# Designing a minibinder for FMN-dependent NADH:quinone oxidoreductase

The target is an FMN-dependent NADH:quinone oxidoreductase from Bacteroidota.

Target sequence: MKNILHIISSARGEKSYSNQLSSAILEKLLQKGNINKITLRNLVKDAPPYADEVSIHEFYKHPELYDEQSGQLLSYANLIVDEVREADIIVIGTPVFNLGISTPLKAWLDQLIRVGITYVFDEQWNRVGQLKGKKVYLAVASGGRSAEGSPDYISAYLADVFRSYAGITDVETYRIEGTMENGFTADYESILKDFNSVNEML

Starting binder: GKTIEITYRLDGAVITLTFSPAESDVKLIEEIYRRPGPEGVVTEDGVFTPDELEAELEKLEDDMARMIALAVVKYLKRLIDAQ

Co-folded model of the target and the binder:
């Protein structure tokens, strides 16, 4: 039985192409069956708190040093870490803004990534992620189209964050591009045509 | 925000949807959800059929919560039809 964490970060709700694409991925996962739990995390309606100077000190503090104030300052961070720990599959939707992920998604990542929690350092000062055995699906929506062969900055960035700071190496990206073009029509079945063959072992 | 769970039971299988409800949806969710039963969602007033549950979930104001909840019910209806 699999637990799914579905993370959305667009303010446009059901009209958002990234929300639609990530939901289409979720429907593919439901069709395969063996799903125990779905947690929906809407980063716009329940926004991550701003990471200020005080919170940042707590993020780099080893858990052995936590005190009563740490519990209050880290309440959101602890909540989302528990959601990620519980999940076998994480589905993340984001629009592309200025070649980057949405601001709410970045804030969520900043709250998630914590020394002694999601990663530790080994004797060679390499990061060793603590959240192994998870699958991430990225649903990325952009108004324009990428040139063939151009870098996928969004996928590369998120894959590096998950690998380096959480130990999650299984990341699969689906994109819907050109959404601002005249006559654009979304075709999620075409975008996901290989989903079942790529994901046989789910 | 408070987290709400909707739990569905079908033929010994259980699937749970968890989300933080919009304030305007809290009362509706509390009326729908109570505990898993033999089949379906069990309320103080009885057990929802999939069609009845669908009709109540269409009333959710949170459009993404509504969309995902309805996707789960649609899947449950397909499982029932395949029996």
């Amino acid at each position: 039985m699999k637990n799914i964490l579905h993370i959305i970060s667009s303010a446009r709700g059901e009209k958002s192409y990234s929300n639609q694409l990530s939901s289409a991925i979720l429907e593919k996962l439901l069709q395969k069956g063996n799903i125990n739990k779905i947690t929906l995390r809407n980063l716009v309606k329940d926004a991550p708190p701003y990471a200020d100077e005080v919170s940042i000190h707590e993020f780099y503090k080893h858990p052995e040093l936590y005190d009563e104030q740490s519990g209050q300052l880290l309440s959101y961070a602890n909540l989302i870490v528990d959601e990620v720990r519980e999940a076998d599959i994480i589905v993340i939707g984001t629009p592309v803004f200025n070649l980057g992920i949405s601001t709410p998604l970045k804030a969520w990542l900043d709250q998630l990534i914590r020394v002694g929690i999601t990663y530790v350092f080994d004797e060679q000062w390499n990061r060793v992620g603590q959240l192994k055995g998870k699958k991430v699906y990225l649903a990325v929506a952009s108004g324009g189209r990428s040139a063939e062969g151009s870098p996928d900055y969004i996928s590369a960035y998120l894959a590096d964050v998950f690998r380096s700071y959480a130990g999650i190496t299984d990341v699969e990206t689906y994109r819907i591009e050109g959404t601002m073009e005249n006559g654009f029509t979304a075709d999620y079945e075409s975008i996901l045509k290989d989903f079942n063959s790529v994901n046989e072992m789910l | 925000g408070k987290t709400i769970e909707i739990t569905y039971r079908l033929d010994g299988a259980v699937i749970t949807l968890t989300f933080s409800p919009a304030e305007s949806d809290v009362k509706l969710i509390e009326e729908i959800y109570r505990r898993p039963g033999p089949e379906g969602v069990v309320t103080e007033d009885g057990v929802f059929t999939p069609d009845e549950l669908e009709a109540e979930l269409e009333k959710l104001e949170d459009d993404m919560a509504r969309m995902i909840a309805l996707a789960v019910v649609k899947y449950l209806k397909r499982l029932i039809d395949a029996q």

Every structure and binding change here comes from computer prediction rather than laboratory measurement.

## The third helix and its neighboring strand

We begin with Met67→Pro, and the binder is predicted to engage the target far less tightly than its parent, the starting design. Methionine, in the binder's third helix, rests against target Glu14. Proline makes no lasting contact, and binder Met64 loses Glu14 too. Since proline cannot donate a backbone hydrogen bond, it probably disturbs the helix.

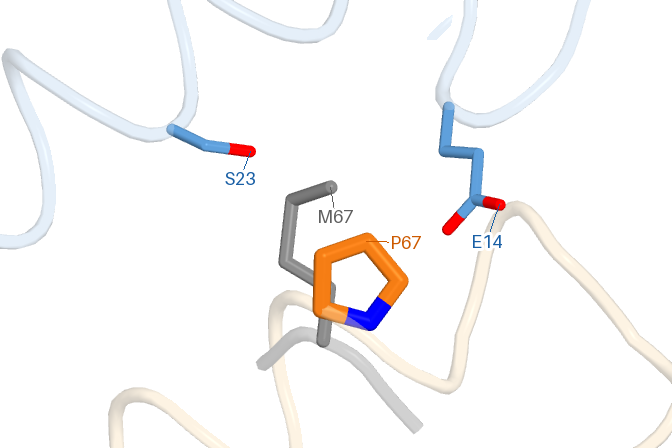
Met67→Pro near target Glu14 and Ser23, with the old side chain gray, the new one orange and target residues blue. The close-ups each come from a single predicted structure, whose polar contacts are dashed; the description keeps to bonds found in a majority of the models.

The Leu17→Arg + Met64→Gln + Ala71→Gly variant is a much weaker predicted binder. In the parent, Leu17 lies against target Ile38, Met64 nestles among target Ile8, Gly13, Glu14 and Asn19, and Ala71 meets target Glu27. The variant cannot be placed reliably. Losing nonpolar packing and loosening the helix with glycine could both contribute.

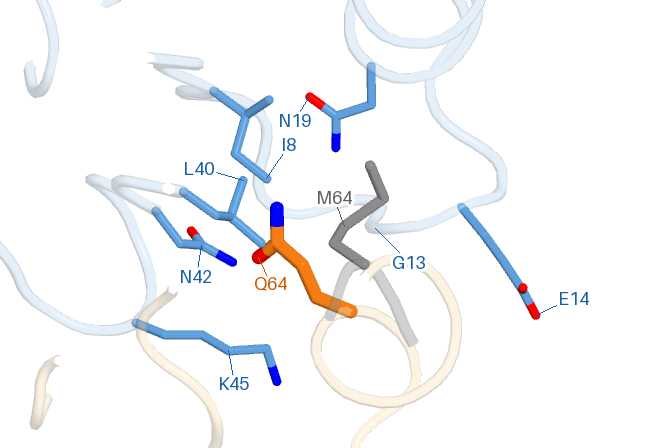
Met64→Gln, overlaid on the parent's pose, near target Ile8, Gly13, Glu14 and Asn19.

The sequence containing Phe19→Tyr + Asp62→Gly + Ala71→Gln is expected to bind far more loosely. The original residues touch target Leu40, Lys45 and Glu27, respectively. With the new arrangement uncertain, we cannot single out a cause.

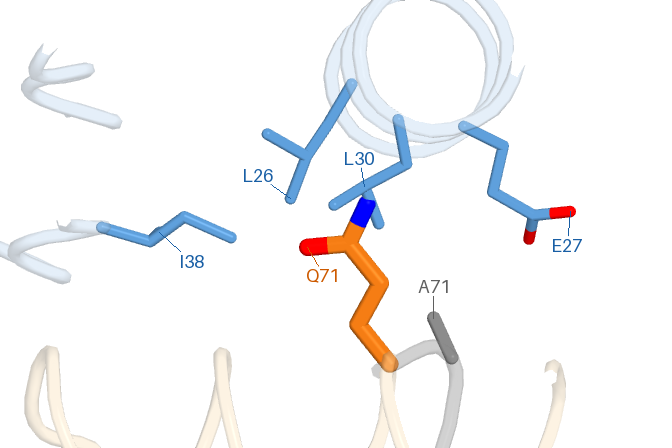
Ala71→Gln, overlaid on the parent's pose, near target Leu26, Glu27 and Leu30.

Ala13→Gln + Thr18→Val + Ala71→Ile is predicted to leave the binder better able to bind. Binder position 13 makes no stable contact either way. Val18, in the second strand, keeps threonine's backbone hydrogen bonds to target Ile38 and Leu40 and its packing on Thr39, while adding Lys37. Ile71 still meets target Glu27. Binder Ile68 gains target Leu40, while binder Ile15 eases away from target Ile35. Extra nonpolar packing may help, though no swap is isolated. This becomes the parent.

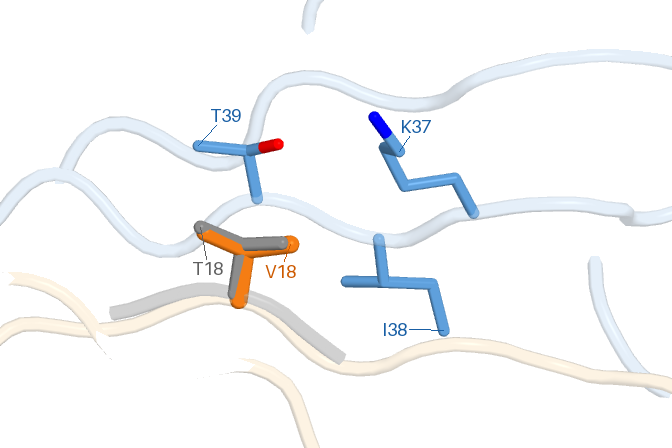
Thr18→Val beside target Lys37, Ile38 and Thr39.

For Asp62→Glu + Ile71→Ser + Tyr75→Val, computed binding is much lower. Glu62 still reaches target Lys45, and Val75 retains tyrosine's contacts with target Leu30 and Gln31. Ser71, however, leaves target Glu27 and only grazes Leu30. Smaller side chains may fill this helix face poorly, and a new backbone hydrogen bond from binder Ser20 to target Lys45 does not compensate.

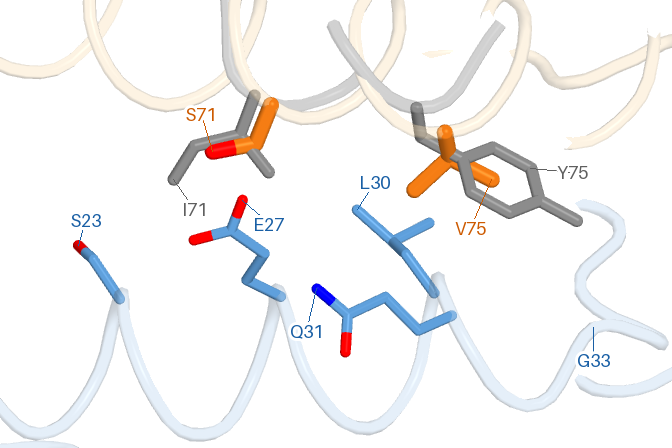
Tyr75→Val and Ile71→Ser facing target Glu27, Leu30 and Gln31.

Predicted affinity after Phe19→Lys + Ile71→Tyr + Arg78→Tyr falls sharply. The parent's Phe19 covers target Leu40, Ile71 meets target Glu27, and Arg78 brushes target Glu27 and Gln31. No dependable complex emerges. Lysine may be a poor partner for leucine, and tyrosine may crowd position 71.

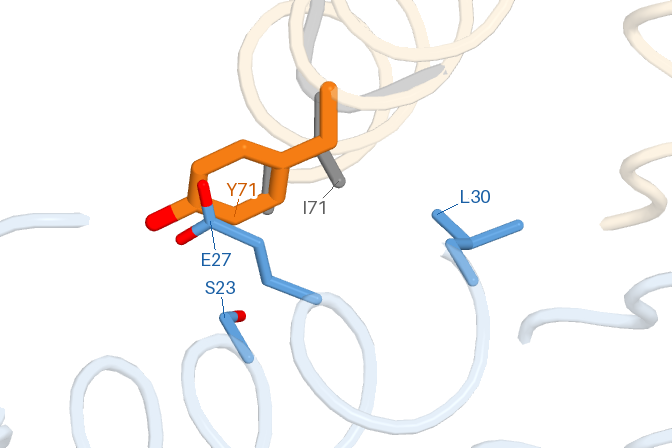
Ile71→Tyr near target Ser23, Glu27 and Leu30.

## The strand pairing and its surroundings

The binder bearing Val18→Ala + Lys74→Asp + Tyr75→Phe is predicted to engage the target about as tightly as the parent. Ala18 gives up target Lys37, which forms a salt bridge with binder Glu5, but the backbone bonds survive. Position 74 stays out of contact, and Phe75 keeps target Leu30 while releasing Gln31. This suggests that the backbone matters more than the side chain at position 18. We keep the parent.

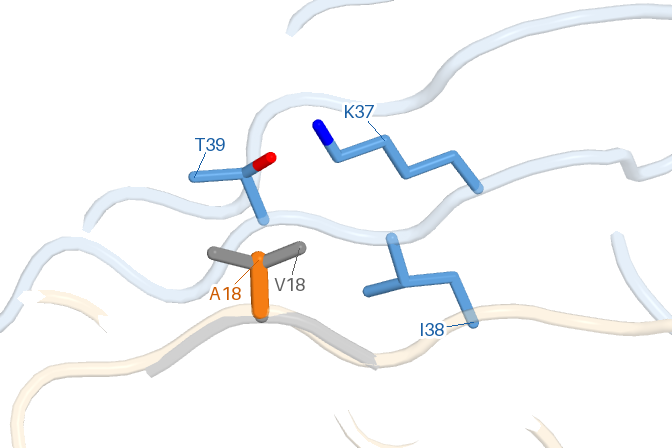
Val18→Ala beside target Lys37, Ile38 and Thr39.

The Ile15→Glu + Leu17→Lys + Arg66→Pro variant is a far weaker binder in the model. Originally, Ile15 skims target Leu30, Ile35, Asn36 and Ile38, Leu17 rests on Ile38, and Arg66 forms a salt bridge with target Glu14. The variant finds no convincing placement. Charges beside a greasy patch and proline in a helix are both plausible liabilities.

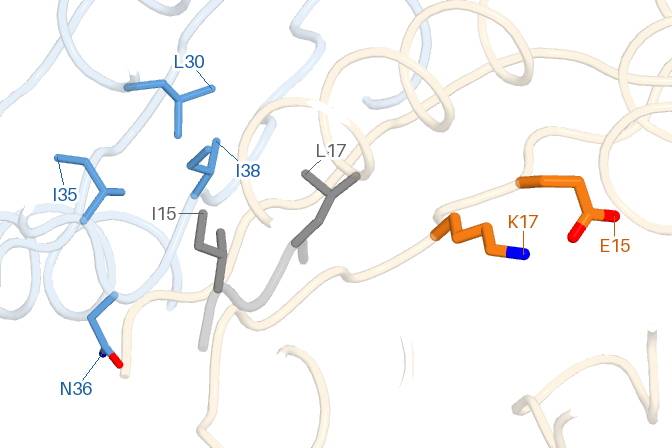
Ile15→Glu and Leu17→Lys, overlaid on the parent's pose, near target Leu30, Ile35, Asn36 and Ile38.

With Ser20→Glu + Asp63→Asn + Ile68→Tyr, the sequence is expected to bind much more loosely. In the parent, Ser20 grazes target Asp46, Asp63 hydrogen-bonds to the backbone of target Glu14 despite their like charges, and Ile68 fits against target His6, Leu26 and Leu40. The new geometry is uncertain, but Glu20 might repel Asp46, and tyrosine might overfill the isoleucine's space.

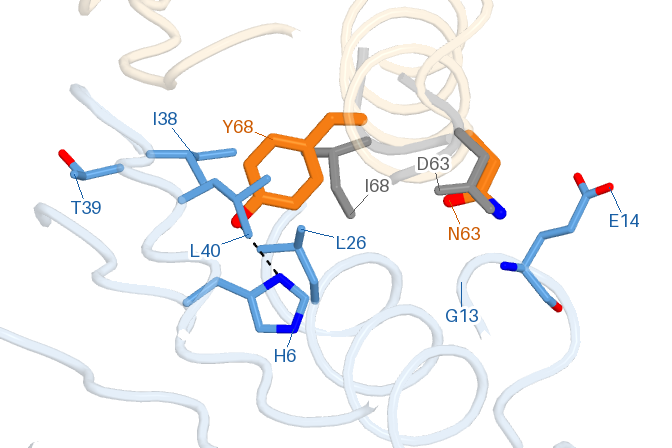
Ile68→Tyr and Asp63→Asn near target His6, Gly13, Glu14, Leu26 and Leu40.

Arg78→Glu is predicted to leave the binder about as able to bind. Arginine's faint contacts with target Glu27 and Gln31 vanish, and binder Tyr75 also leaves Gln31. Tolerating a charge reversal suggests that this position is peripheral. The parent stays.

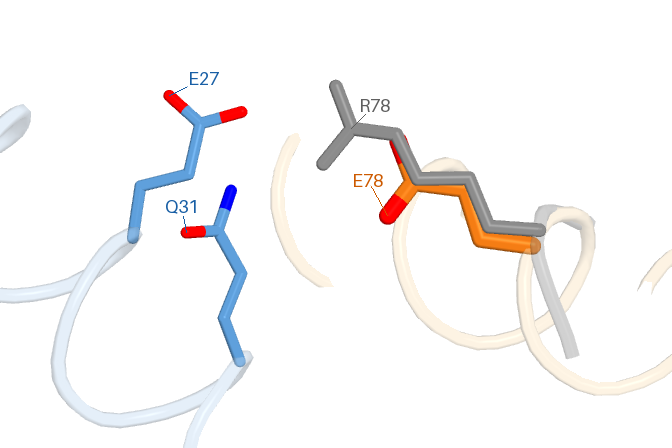
Arg78→Glu near target Glu27 and Gln31.

## Around the target's Glu14 loop

For Phe19→Tyr + Ser20→Tyr + Met64→Gln, predicted binding is far lower. Tyr19 still covers target Leu40, and Tyr20 shifts from target Asp46 to Arg41. Gln64 keeps target Ile8, Gly13 and Asn19 but loses Glu14. A polar amide may suit this niche less well than methionine, although either tyrosine could share the responsibility.

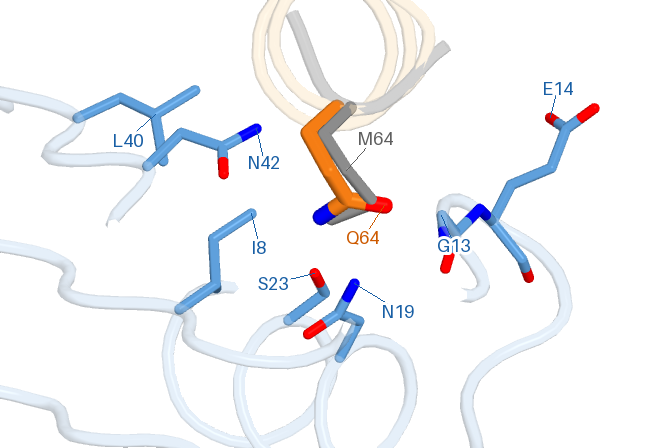
Met64→Gln among target Ile8, Gly13, Glu14 and Asn19.

Modelled affinity after Val18→Ile + Met64→Lys + Met67→Ile is greatly reduced. The parent has Val18 on the target's strand and both methionines against target Glu14, whereas the variant has no trustworthy placement. Burying lysine's charge beside target Ile8 could be costly. Every replacement of Met64 so far accompanies a large drop, though always alongside other swaps.

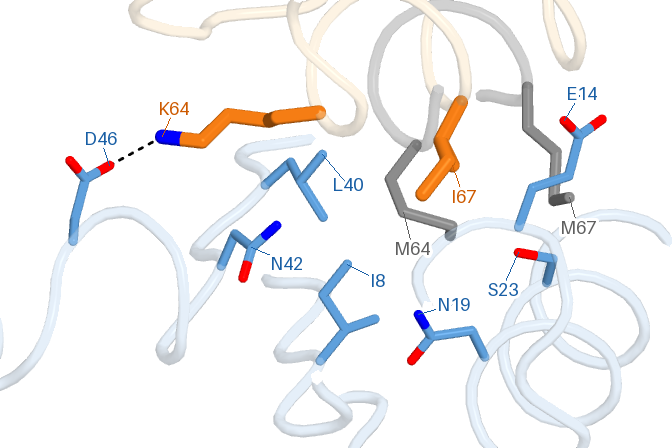
Met64→Lys and Met67→Ile near target Ile8, Glu14 and Asn19.

The binder bearing Pro36→Ala is predicted to engage the target more tightly than the parent. This position, in the binder's first helix, has no stable target contact before or after, and binder Thr16 loses its packing on target Lys37. The contacts do not explain the gain, which might come through the binder's own fold. We carry Ala36 forward.

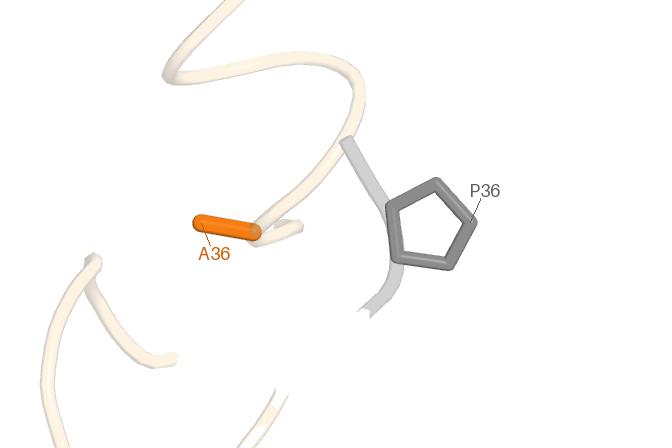
Pro36→Ala, with the earlier binder overlaid on the new pose and no target residue close enough to draw.

The Met67→Arg variant is a roughly equivalent binder by prediction. Packing on target Glu14 becomes a salt bridge, and binder Ser20 gains a hydrogen bond to target Asp46. Exposed charge pairs compete with water, which may be why these additions bring no clear benefit. The parent is unchanged.

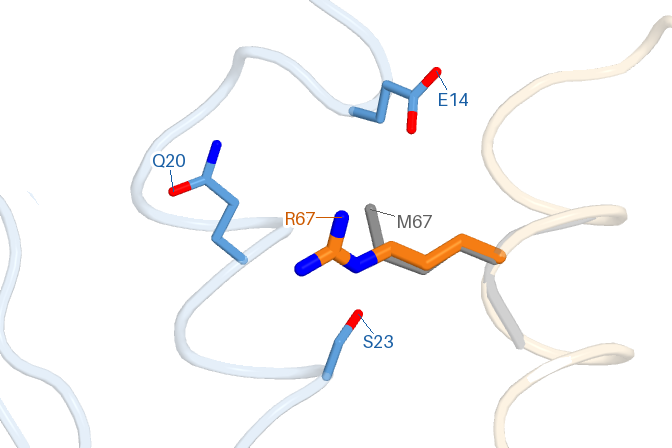
Met67→Arg near target Glu14, Gln20 and Ser23.

## Where strand and helix meet the target

The sequence containing Thr16→Trp + Val18→Phe + Ile68→Gln is expected to bind far more loosely. Both aromatics preserve the backbone pairing, and Trp16 adds packing on target Asn36 and Lys37. Gln68 hydrogen-bonds to target His6, keeps Leu26 and trades Leu40 for Ile38. A polar group amid these greasy residues may cost more than its hydrogen bond returns, though the aromatics could also contribute.

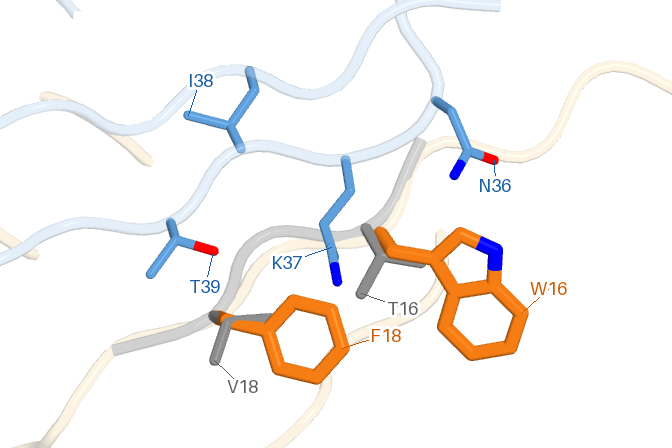
Val18→Phe and Thr16→Trp along target Asn36, Lys37, Ile38 and Thr39.

Pro21→Ala + Met67→Arg + Tyr75→Phe is predicted to leave the binder better able to bind. Position 21 remains out of contact. Arg67 again pairs with target Glu14, binder Ser20 bonds to target Asp46, and Phe75 keeps target Leu30 without Gln31. Binder Ile68 and Ile71 lose packing on target Leu40 and Ser23, respectively. Arg67 and Phe75 each appear in earlier neutral variants, so removing the strand's proline may matter, or the combination may. All three swaps enter the parent.

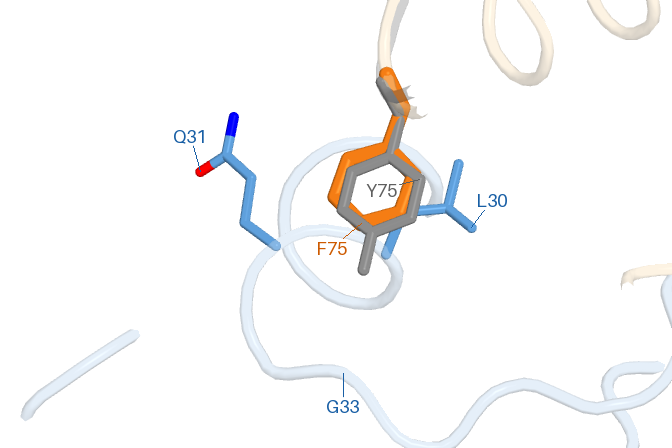
Tyr75→Phe near target Leu30, Gln31 and Gly33.

For Ile71→Arg, computed binding is lower. Packing on target Glu27 becomes a salt bridge, but binder Arg67 loses its bridge to target Glu14, and binder Ile68 leaves target His6. The long, charged side chain seems to unsettle the helix's other contacts, so we retain isoleucine.

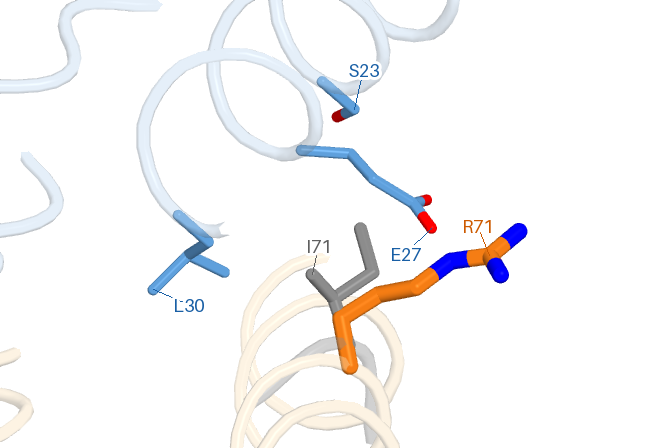
Ile71→Arg near target Ser23, Glu27 and Leu30.

Predicted affinity after Ile15→Asn is sharply reduced. Isoleucine only skims target Leu30, Ile35, Asn36 and Ile38, yet without it the binder cannot be placed reliably. Such light contacts hardly explain the drop. Ile15 may also support the binder's strand or core, which would fit the earlier glutamate variant too.

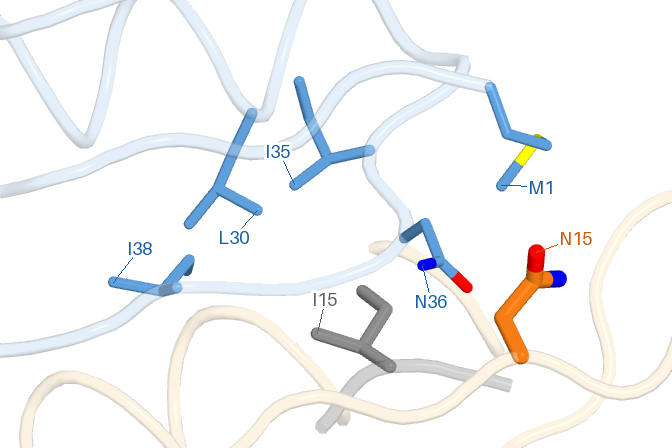
Ile15→Asn, overlaid on the parent's pose, near target Leu30, Ile35, Asn36 and Ile38.

## What this surface asks of a binder

The best design carries Ala13→Gln + Thr18→Val + Pro21→Ala + Pro36→Ala + Met67→Arg + Ala71→Ile + Tyr75→Phe. It is predicted to bind far better than the start, with a confidently modelled interface.

Final binder: GKTIEITYRLDGQVITLVFSAAESDVKLIEEIYRRAGPEGVVTEDGVFTPDELEAELEKLEDDMARRIALIVVKFLKRLIDAQ

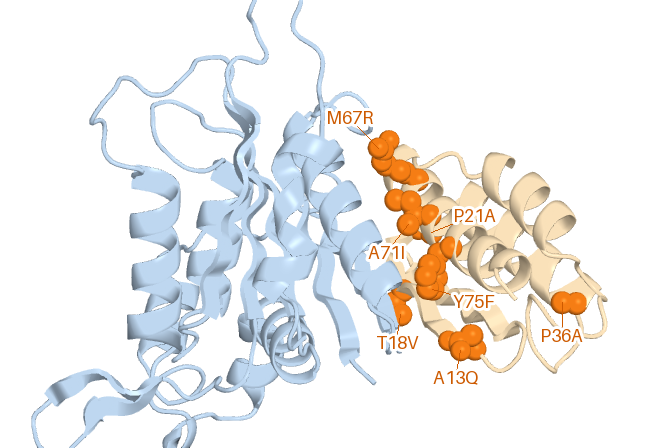
The final complex, with the target pale blue, the binder pale orange and side chains that differ from the start as orange spheres.

The predictions favor a strand and a helix working together. Binder positions 16 and 18 pair through their backbones with target Asn36, Ile38 and Leu40, and a modest side chain such as valine or alanine serves at 18. Around that pairing, they favor nonpolar Ile15, Leu17 and Phe19.

Along the helix, the preferred residues are Met64 by target Ile8, Ile68 against target His6 and Leu26, Ile71 against target Glu27, and an aromatic at 75 over target Leu30. Polar contacts complete the edge: binder Ser20 meets target Asp46, Asp62 pairs with target Lys45, and Asp63, Arg66 and Arg67 surround target Glu14. Methionine also serves at 67, and position 78 tolerates either charge.

The predictions discourage proline in the contacting helix, and polar or charged replacements at binder positions 15, 17, 19, 64, 68 and 71, though much of that evidence comes from combined swaps. They favor preserving this nonpolar packing over trading it for an extra hydrogen bond or salt bridge.